# Substitutions in a minibinder against a Biomphalaria dermatopontin-like protein

The target is a dermatopontin-like protein from the snail Biomphalaria, and the sequence here may be a single domain of it. Its binding site spans strands and loops carrying tyrosines, asparagines and charged residues.

Target sequence: MPTAHVNIFLLGLALVHGYVNEFDRPFSFKCGENKIISHLSSVHDNRFEDRVFDIFCRSVSFTRNCAQSDYVNDFRKPINFVCPSKKFLTGIESYHKNEFEDRRFRFTCCTASESPGGCNTTSYLNEYDSEMTFSLPQGQGIRGLRSSFNRYYHDRRWRLTLCKL

Starting minibinder, 91 residues: MLTFPEFLRKMLPQLEEKIKKLEESGADPELLDDEKHNYNLLKSLLEAYENMTPEQQKRFIEADGGDGIEDEDELKEIIRAFKRFLAEMNQ

In silico complex, binder last:
């Protein structure tokens, strides 16, 4: 096995980002048992006026009583979503329509703490057309998502509500 | 009917005035911030267009119909086309 060939190929594969969707395509992502969403990143491309997403989960002591919301927004309208009953975000589903150059979202939330605590809302995680990268601080979970659509950029900025587990 | 740069030149003073009025009235900070982003985007698009060669400008106008803009909804569609044109030009 040629050493140079193997090294270059393996290094190239290690640098490839694994997005959950292709541009303009729907995605459905849910964490496995006893996990919550802990990382969210996204890249915008002006050729598609859409984003691809990368999503990771972190283990927690338990998850139970999981439920998926209805779609929380119409195209080009704001998202103001909070997981009900003090549940935490464990799944995201979305689809795109070229007519609107936007996405609709729905969320899966699960109970993941016996006594969830205080909450705060982040600043904007991204500027329009720019990359978003978010990593969940230890001891917290995502309970809410806020987003607005800008018709000139054809993109969204995101804020999250984080609460103590 | 206006060309893409003519429509941008018309819109920029209107947005600047809207921003001033929002600041003076103590408007919702998120609304104000979003209008400032709109202004900055339109300004940067006009600058990008004006920095293109006449040949590049002609290619864009001919390909995407940027000489017959009647209203803001049409402008928004031409903005999408221009952003795509810029992205493809820089490949």
């Amino acid at each position: 096995m040629p050493t140079a060939h193997v090294n270059i190929f393996l290094l190239g594969l290690a640098l490839v980002h694994g997005y959950v969707n292709e541009f303009d395509r729907p995605f459905s992502f849910k964490c496995g048992e006893n996990k919550i969403i802990s990382h969210l990143s996204s890249v915008h491309d002006n050729r598609f006026e859409d984003r691809v997403f990368d999503i990771f989960c972190r283990s927690v002591s338990f998850t139970r009583n999981c439920a998926q919301s209805d779609y929380v927004n119409d195209f080009r309208k704001p998202i103001n979503f909070v997981c009900p009953s003090k549940k935490f975000l464990t799944g995201i589903e979305s689809y795109h329509k070229n007519e609107f150059e936007d996405r609709r979202f729905r969320f899966t939330c699960c109970t993941a703490s016996e006594s969830p605590g205080g909450c705060n809302t982040t600043s904007y995680l991204n500027e329009y057309d720019s990359e978003m990268t978010f990593s969940l601080p230890q001891g917290q979970g995502i309970r809410g998502l806020r987003s607005s659509f800008n018709r000139y950029y054809h993109d969204r900025r995101w804020r999250l509500t984080l609460c103590k587990l | 009917m206006l060309t893409f740069p003519e429509f941008l030149r018309k819109m920029l003073p209107q947005l600047e005035e809207k921003i001033k009025k929002l600041e003076e009235s103590g408007a919702d900070p998120e609304l104000l911030d979003d209008e400032k982003h709109n202004y900055n985007l339109l300004k940067s698009l006009l600058e990008a267009y004006e920095n293109m060669t006449p040949e590049q400008q002609k290619r864009f106008i001919e390909a995407d119909g940027g000489d017959g803009i009647e209203d803001e909804d049409e402008l928004k569609e031409i903005i999408r086309a221009f952003k795509r044109f810029l992205a493809e030009m820089n490949q």

Every structure and outcome described here is computed, not measured.

Binder helix 2 lies against target Y128, N150, Y152, Y153 and R157. Binder helix 4 also meets Y152 and extends toward target R47, E49, E101 and D129. Each round alters the current lead, meaning the best design so far.

## Round 1: L75I, I79R and K83R

What do L75I, I79R and K83R do together in helix 4? They are predicted to be tolerated, and the starting design remains the current lead.

Binder I75 rests more fully against target Y152. R79 trades packing on that ring for a salt bridge to target D129, packing on Y153 and hydrogen bonds to the Y152 and Y153 backbone. Binder R83 keeps the D129 bridge and hydrogen bonds to target N46, but loses E49 and Y153. Nearby, binder K76 shifts its packing from target R151 and Y152 to H154. The gains and losses may cancel.

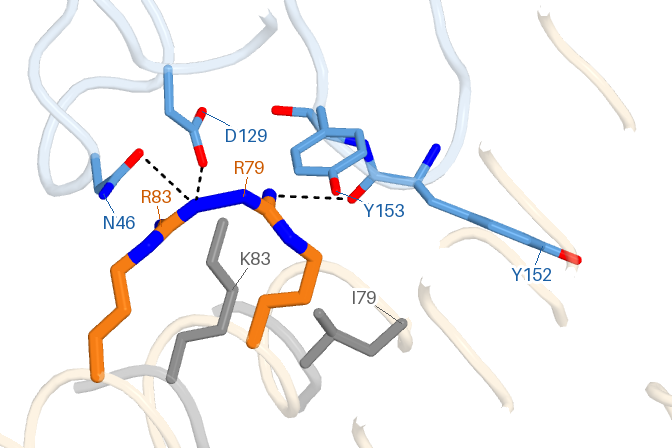
K83R and I79R near target N46, D129, Y152 and Y153, with old side chains gray, new ones orange and target residues blue. These views use one predicted model apiece and draw its polar contacts as dashes; the description keeps to bonds found in a majority of the models.

## Round 2: D34E

Does lengthening an acid in helix 2 with D34E matter? Predicted binding is essentially unchanged, so D34 stays. Glutamate retains the hydrogen bonds to target Y128 and N150, adding packing on Y128 and a salt bridge to R157. Either acid seems to suit the position, and extra contacts need not mean a better design.

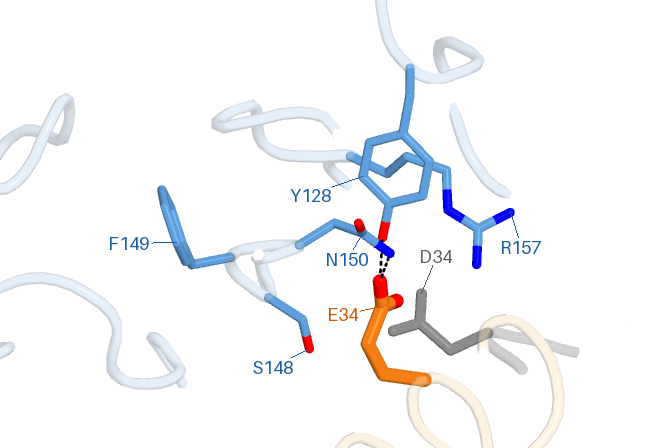
D34E with target Y128, N150 and R157.

## Round 3: L41V, K83F and R84D

How does L41V in helix 2 fare with K83F and R84D in helix 4? The variant is a poorer predicted binder and is set aside.

It cannot be placed reliably on the target, so only the old contacts offer clues. Valine may fall short of target Y152 and Y153, which L41 reaches. Phenylalanine cannot reproduce K83's salt bridges to target E49 and D129, and aspartate offers less surface to target R47. No single substitution can be blamed.

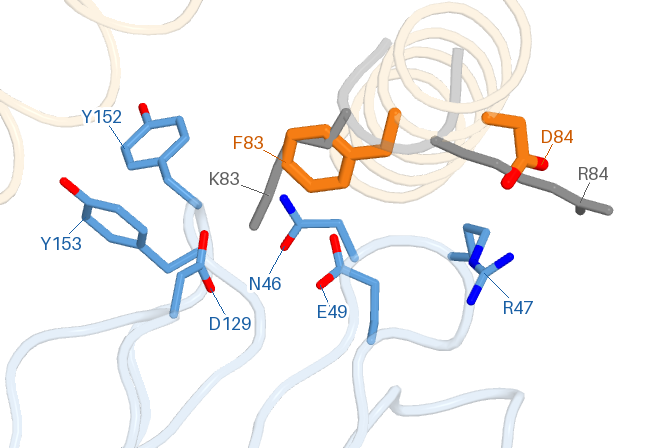
K83F and R84D overlaid on the earlier pose, near target N46, R47, E49 and D129.

## Round 4: E30I, L41H and E72M

What follows from E30I and L41H in helix 2, plus E72M in helix 4? The combination is predicted to weaken binding and is dropped.

The new contacts are uncertain. In the current lead, E30 pairs with target R146 and R159, L41 lies against Y152 and Y153, and E72 hydrogen bonds to Y152. Removing either acid, or putting a polar ring in leucine's place, could account for the loss.

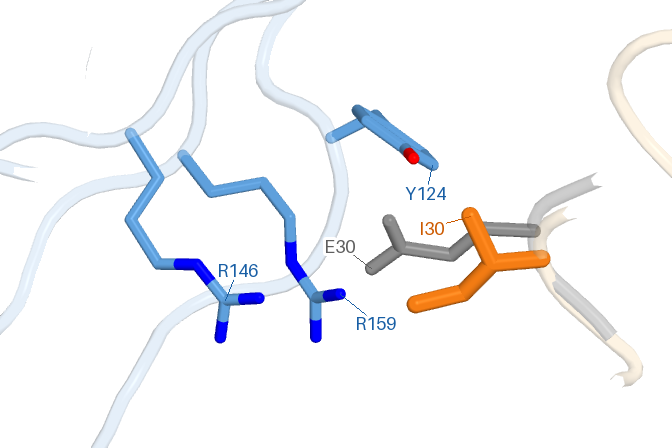
E30I overlaid on the earlier pose, near target Y124, R146 and R159.

## Round 5: L42N

What happens with L42N in helix 2? It is predicted to be damaging, and L42 is retained. Leucine sits against target Y152, while the variant has no dependable bound structure. A polar amide is probably a poor substitute for a hydrocarbon beside this aromatic ring.

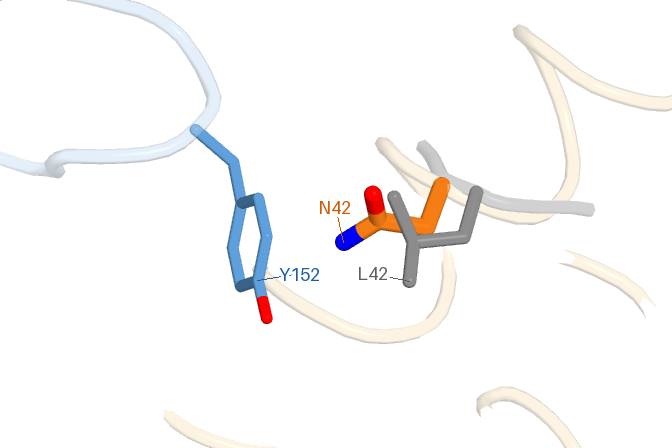
L42N overlaid on the earlier pose, beside target Y152.

## Round 6: E88F

How does E88F, late in helix 4, affect the design? It is predicted to be tolerated but is not adopted. Both glutamate and phenylalanine lean on target R47, suggesting that this contact does not require a negative charge.

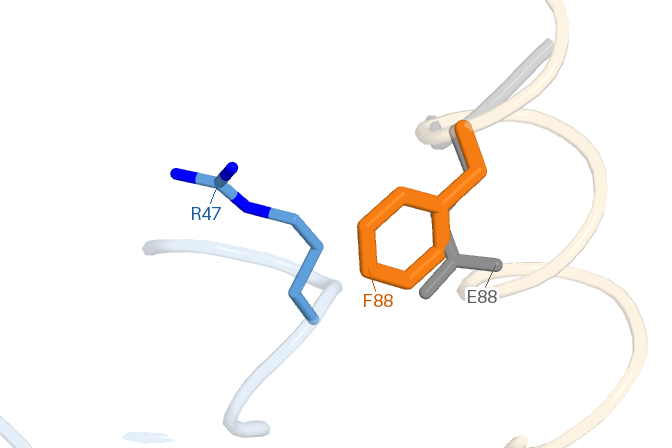
E88F beside target R47.

## Round 7: D71V

What comes of D71V in a binder loop? The variant is predicted to bind more weakly, so D71 stays. Contacts do not explain this, since D71 has no lasting partner on the target and the variant's placement is uncertain. Aspartate often stabilizes the start of a helix, and it may do so for helix 4.

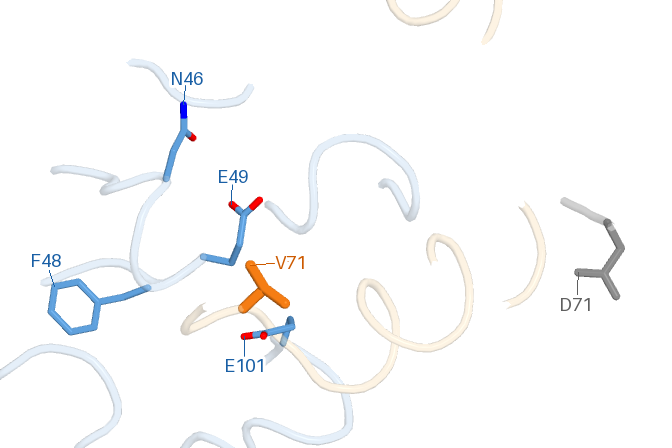
D71V overlaid on the earlier pose, with target N46, F48, E49 and E101.

## Round 8: R84Y

How does helix 4 respond to R84Y? The substitution is predicted to weaken binding and is discarded. Binder R84 lies along target R47 despite their like charges, whereas the tyrosine variant has no clear binding position. A flexible chain may fit here more easily than a rigid ring.

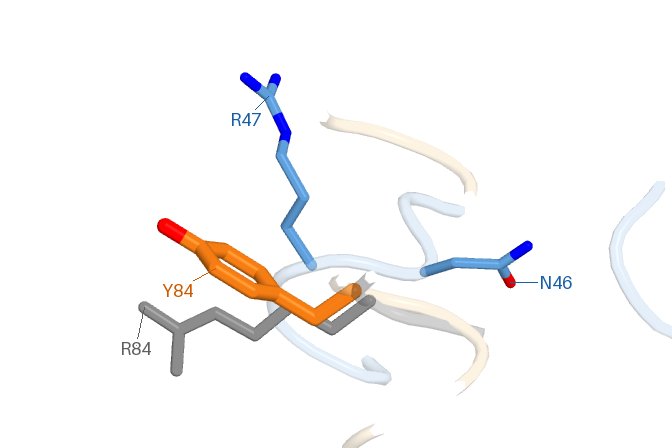
R84Y overlaid on the earlier pose, near target N46 and R47.

## Round 9: H37A

What does trimming a helix 2 side chain with H37A do? It is predicted to be advantageous, and the variant becomes the current lead.

Histidine's hydrogen bond to target E127 disappears, but alanine still touches Y128, and its backbone hydrogen bonds to target Y153. Binder D34 also gains packing on Y128 and a salt bridge to target R157. The smaller side chain plausibly lets helix 2 settle more snugly against the site.

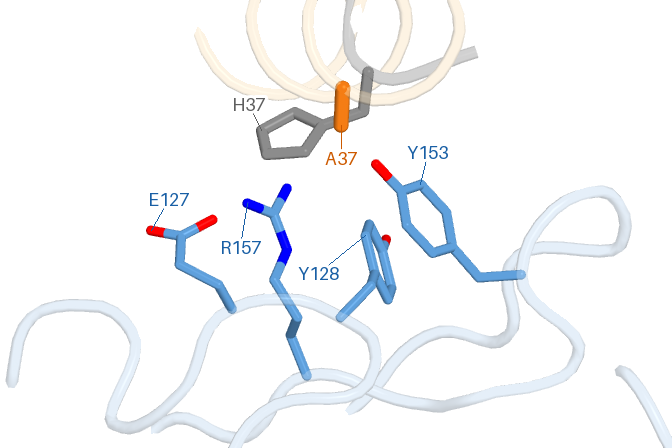
H37A with target E127, Y128, Y153 and R157.

## Round 10: E72L

What is the effect of E72L in helix 4? It is predicted to be severely damaging, so E72 is kept. Glutamate both rests against target Y152 and hydrogen bonds to it, while the variant yields no trustworthy complex. Leucine cannot supply that bond, and the methionine of round 4 is also a poor partner, which suggests that the polar tip matters.

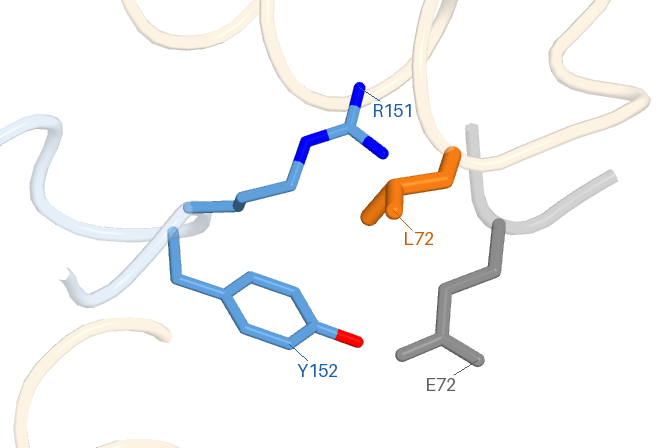
E72L overlaid on the earlier pose, near target R151 and Y152.

## Round 11: R84Y

How does R84Y behave now that the binder carries A37? The variant is predicted to bind far more weakly than the current lead and is dropped. Again the bound arrangement is unresolved, with no clear replacement for arginine's contact with target R47. Tyrosine appears unsuitable in both backgrounds.

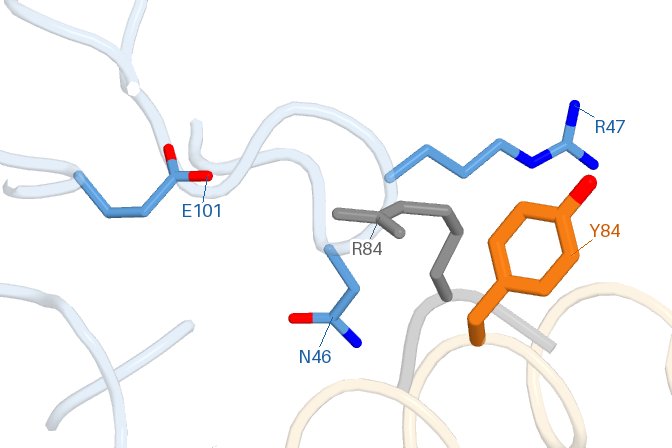
R84Y with target N46, R47 and E101.

## Round 12: A37H, E74K and I78G

What if A37H in helix 2 accompanies E74K and I78G in helix 4? The result is a much poorer predicted binder, and none is kept.

No reliable interface emerges. Restoring histidine may undo the fit of A37 against target Y128 and Y153. Binder E74 and I78 have no steady target partners, but a charge reversal and a flexible glycine could unsettle their helix. These effects cannot be separated.

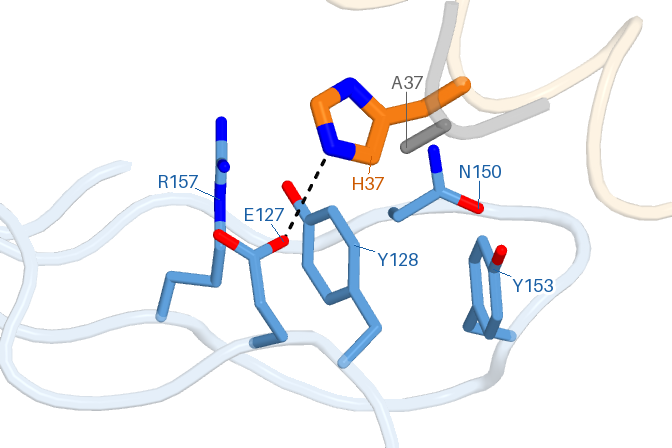
A37H with target E127, Y128, N150, Y153 and R157.

## Round 13: K76Y

How does the design fare with K76Y in helix 4? It is predicted to bind far more tightly and becomes the current lead, carrying A37 and Y76.

Lysine touches target R151 and Y152, but brings its positive charge close to that of R151. Tyrosine keeps both packing contacts, although a backbone hydrogen bond to target H154 is lost. Relief of charge repulsion is a likely reason for the gain, and an aromatic ring can also lie favorably against arginine and tyrosine.

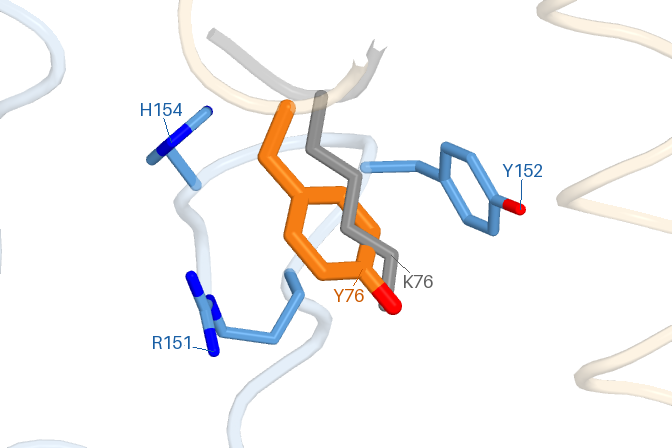
K76Y with target R151, Y152 and H154.

## Round 14: N40M

Does N40M in helix 2 make a difference? Predicted binding stays about level, and N40 remains. Asparagine only grazes target Y153 and methionine finds no lasting contact, so this position seems peripheral.

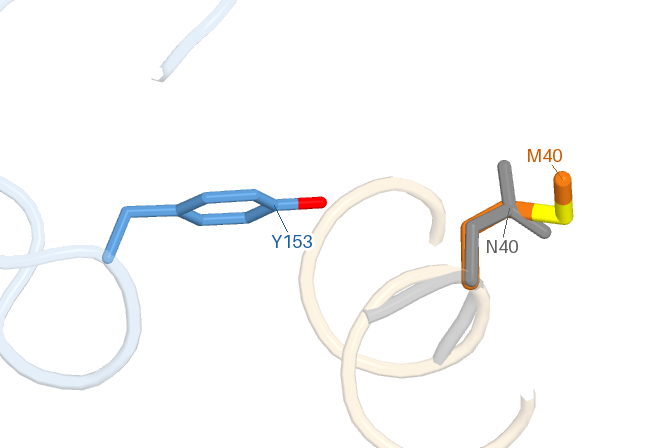
N40M near target Y153.

## Round 15: Q57R, I79V and R84K

What does Q57R in helix 3 do alongside I79V and R84K in helix 4? Together they are predicted to strengthen binding, and all three enter the current lead.

Binder position 57 has no steady target contact before or after. V79 still meets target Y152, and K84 still meets target R47. Slightly smaller side chains of the same character may fit better, but the unchanged contacts neither explain the gain nor single out a substitution.

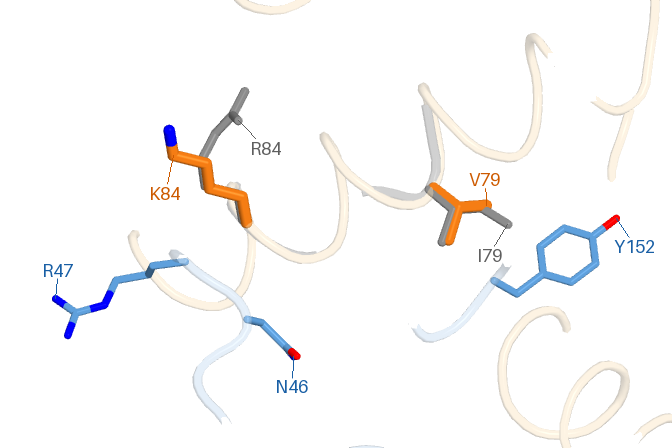
R84K and I79V with target N46, R47 and Y152.

## Round 16: M11Q

What does M11Q do in helix 1? It is predicted to be tolerated, and the current lead stands. Both side chains merely brush target Y152. Elsewhere, binder Q91 gains a hydrogen bond to target R47 without evident benefit.

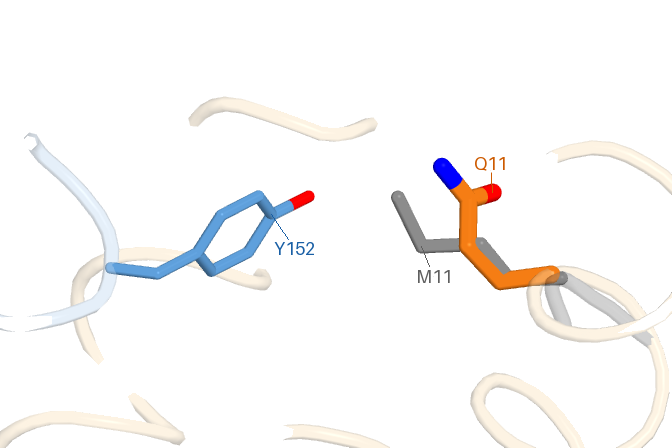
M11Q near target Y152.

## Round 17: M52A, I69V and E70K

How do the loop substitutions M52A, I69V and E70K fare? They leave predicted binding about the same and are not carried forward. None of these binder positions steadily engages the target before or after, which may explain the lack of effect.

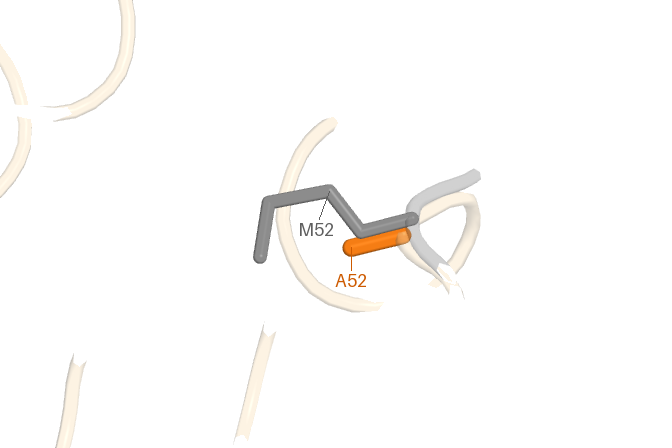
M52A, with no target residue close enough to be drawn.

## The best design

The best design comes from round 15 and carries H37A, Q57R, K76Y, I79V and R84K. It is a far better predicted binder than the start, with a confidently modelled interface.

Final sequence: MLTFPEFLRKMLPQLEEKIKKLEESGADPELLDDEKANYNLLKSLLEAYENMTPEQRKRFIEADGGDGIEDEDELYEIVRAFKKFLAEMNQ

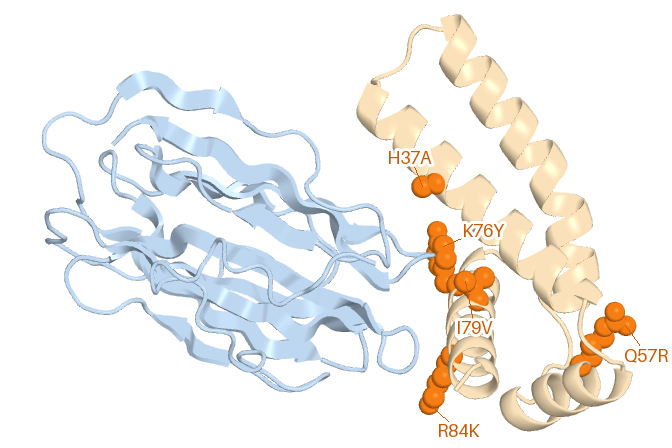
The whole final complex, with the target pale blue, the binder pale orange and side chains that differ from the start as orange spheres.

## What this target wants from a binder

The predictions favor surrounding target Y152 with nonpolar side chains at binder positions 41, 42, 75 and 79, a hydrogen-bonding glutamate at 72, and a tyrosine at 76 that also meets target R151. Along helix 2, they favor a small residue at 37, against target Y128 and Y153.

Polar contacts flank this core in the modelled complex. Binder acids at 30, 33 and 34 pair with target R159 and R157, and binder N38 hydrogen bonds to target N150. Basic residues at 80 and 83 pair with target E101, E49 and D129, while a flexible lysine or arginine at 84 lies against target R47.

The predictions argue against asparagine at 42, valine at 71, leucine at 72, tyrosine at 84 and a lysine beside target R151. Glycine within helix 4 and replacements for L41 also look risky, though that evidence comes only from combined substitutions.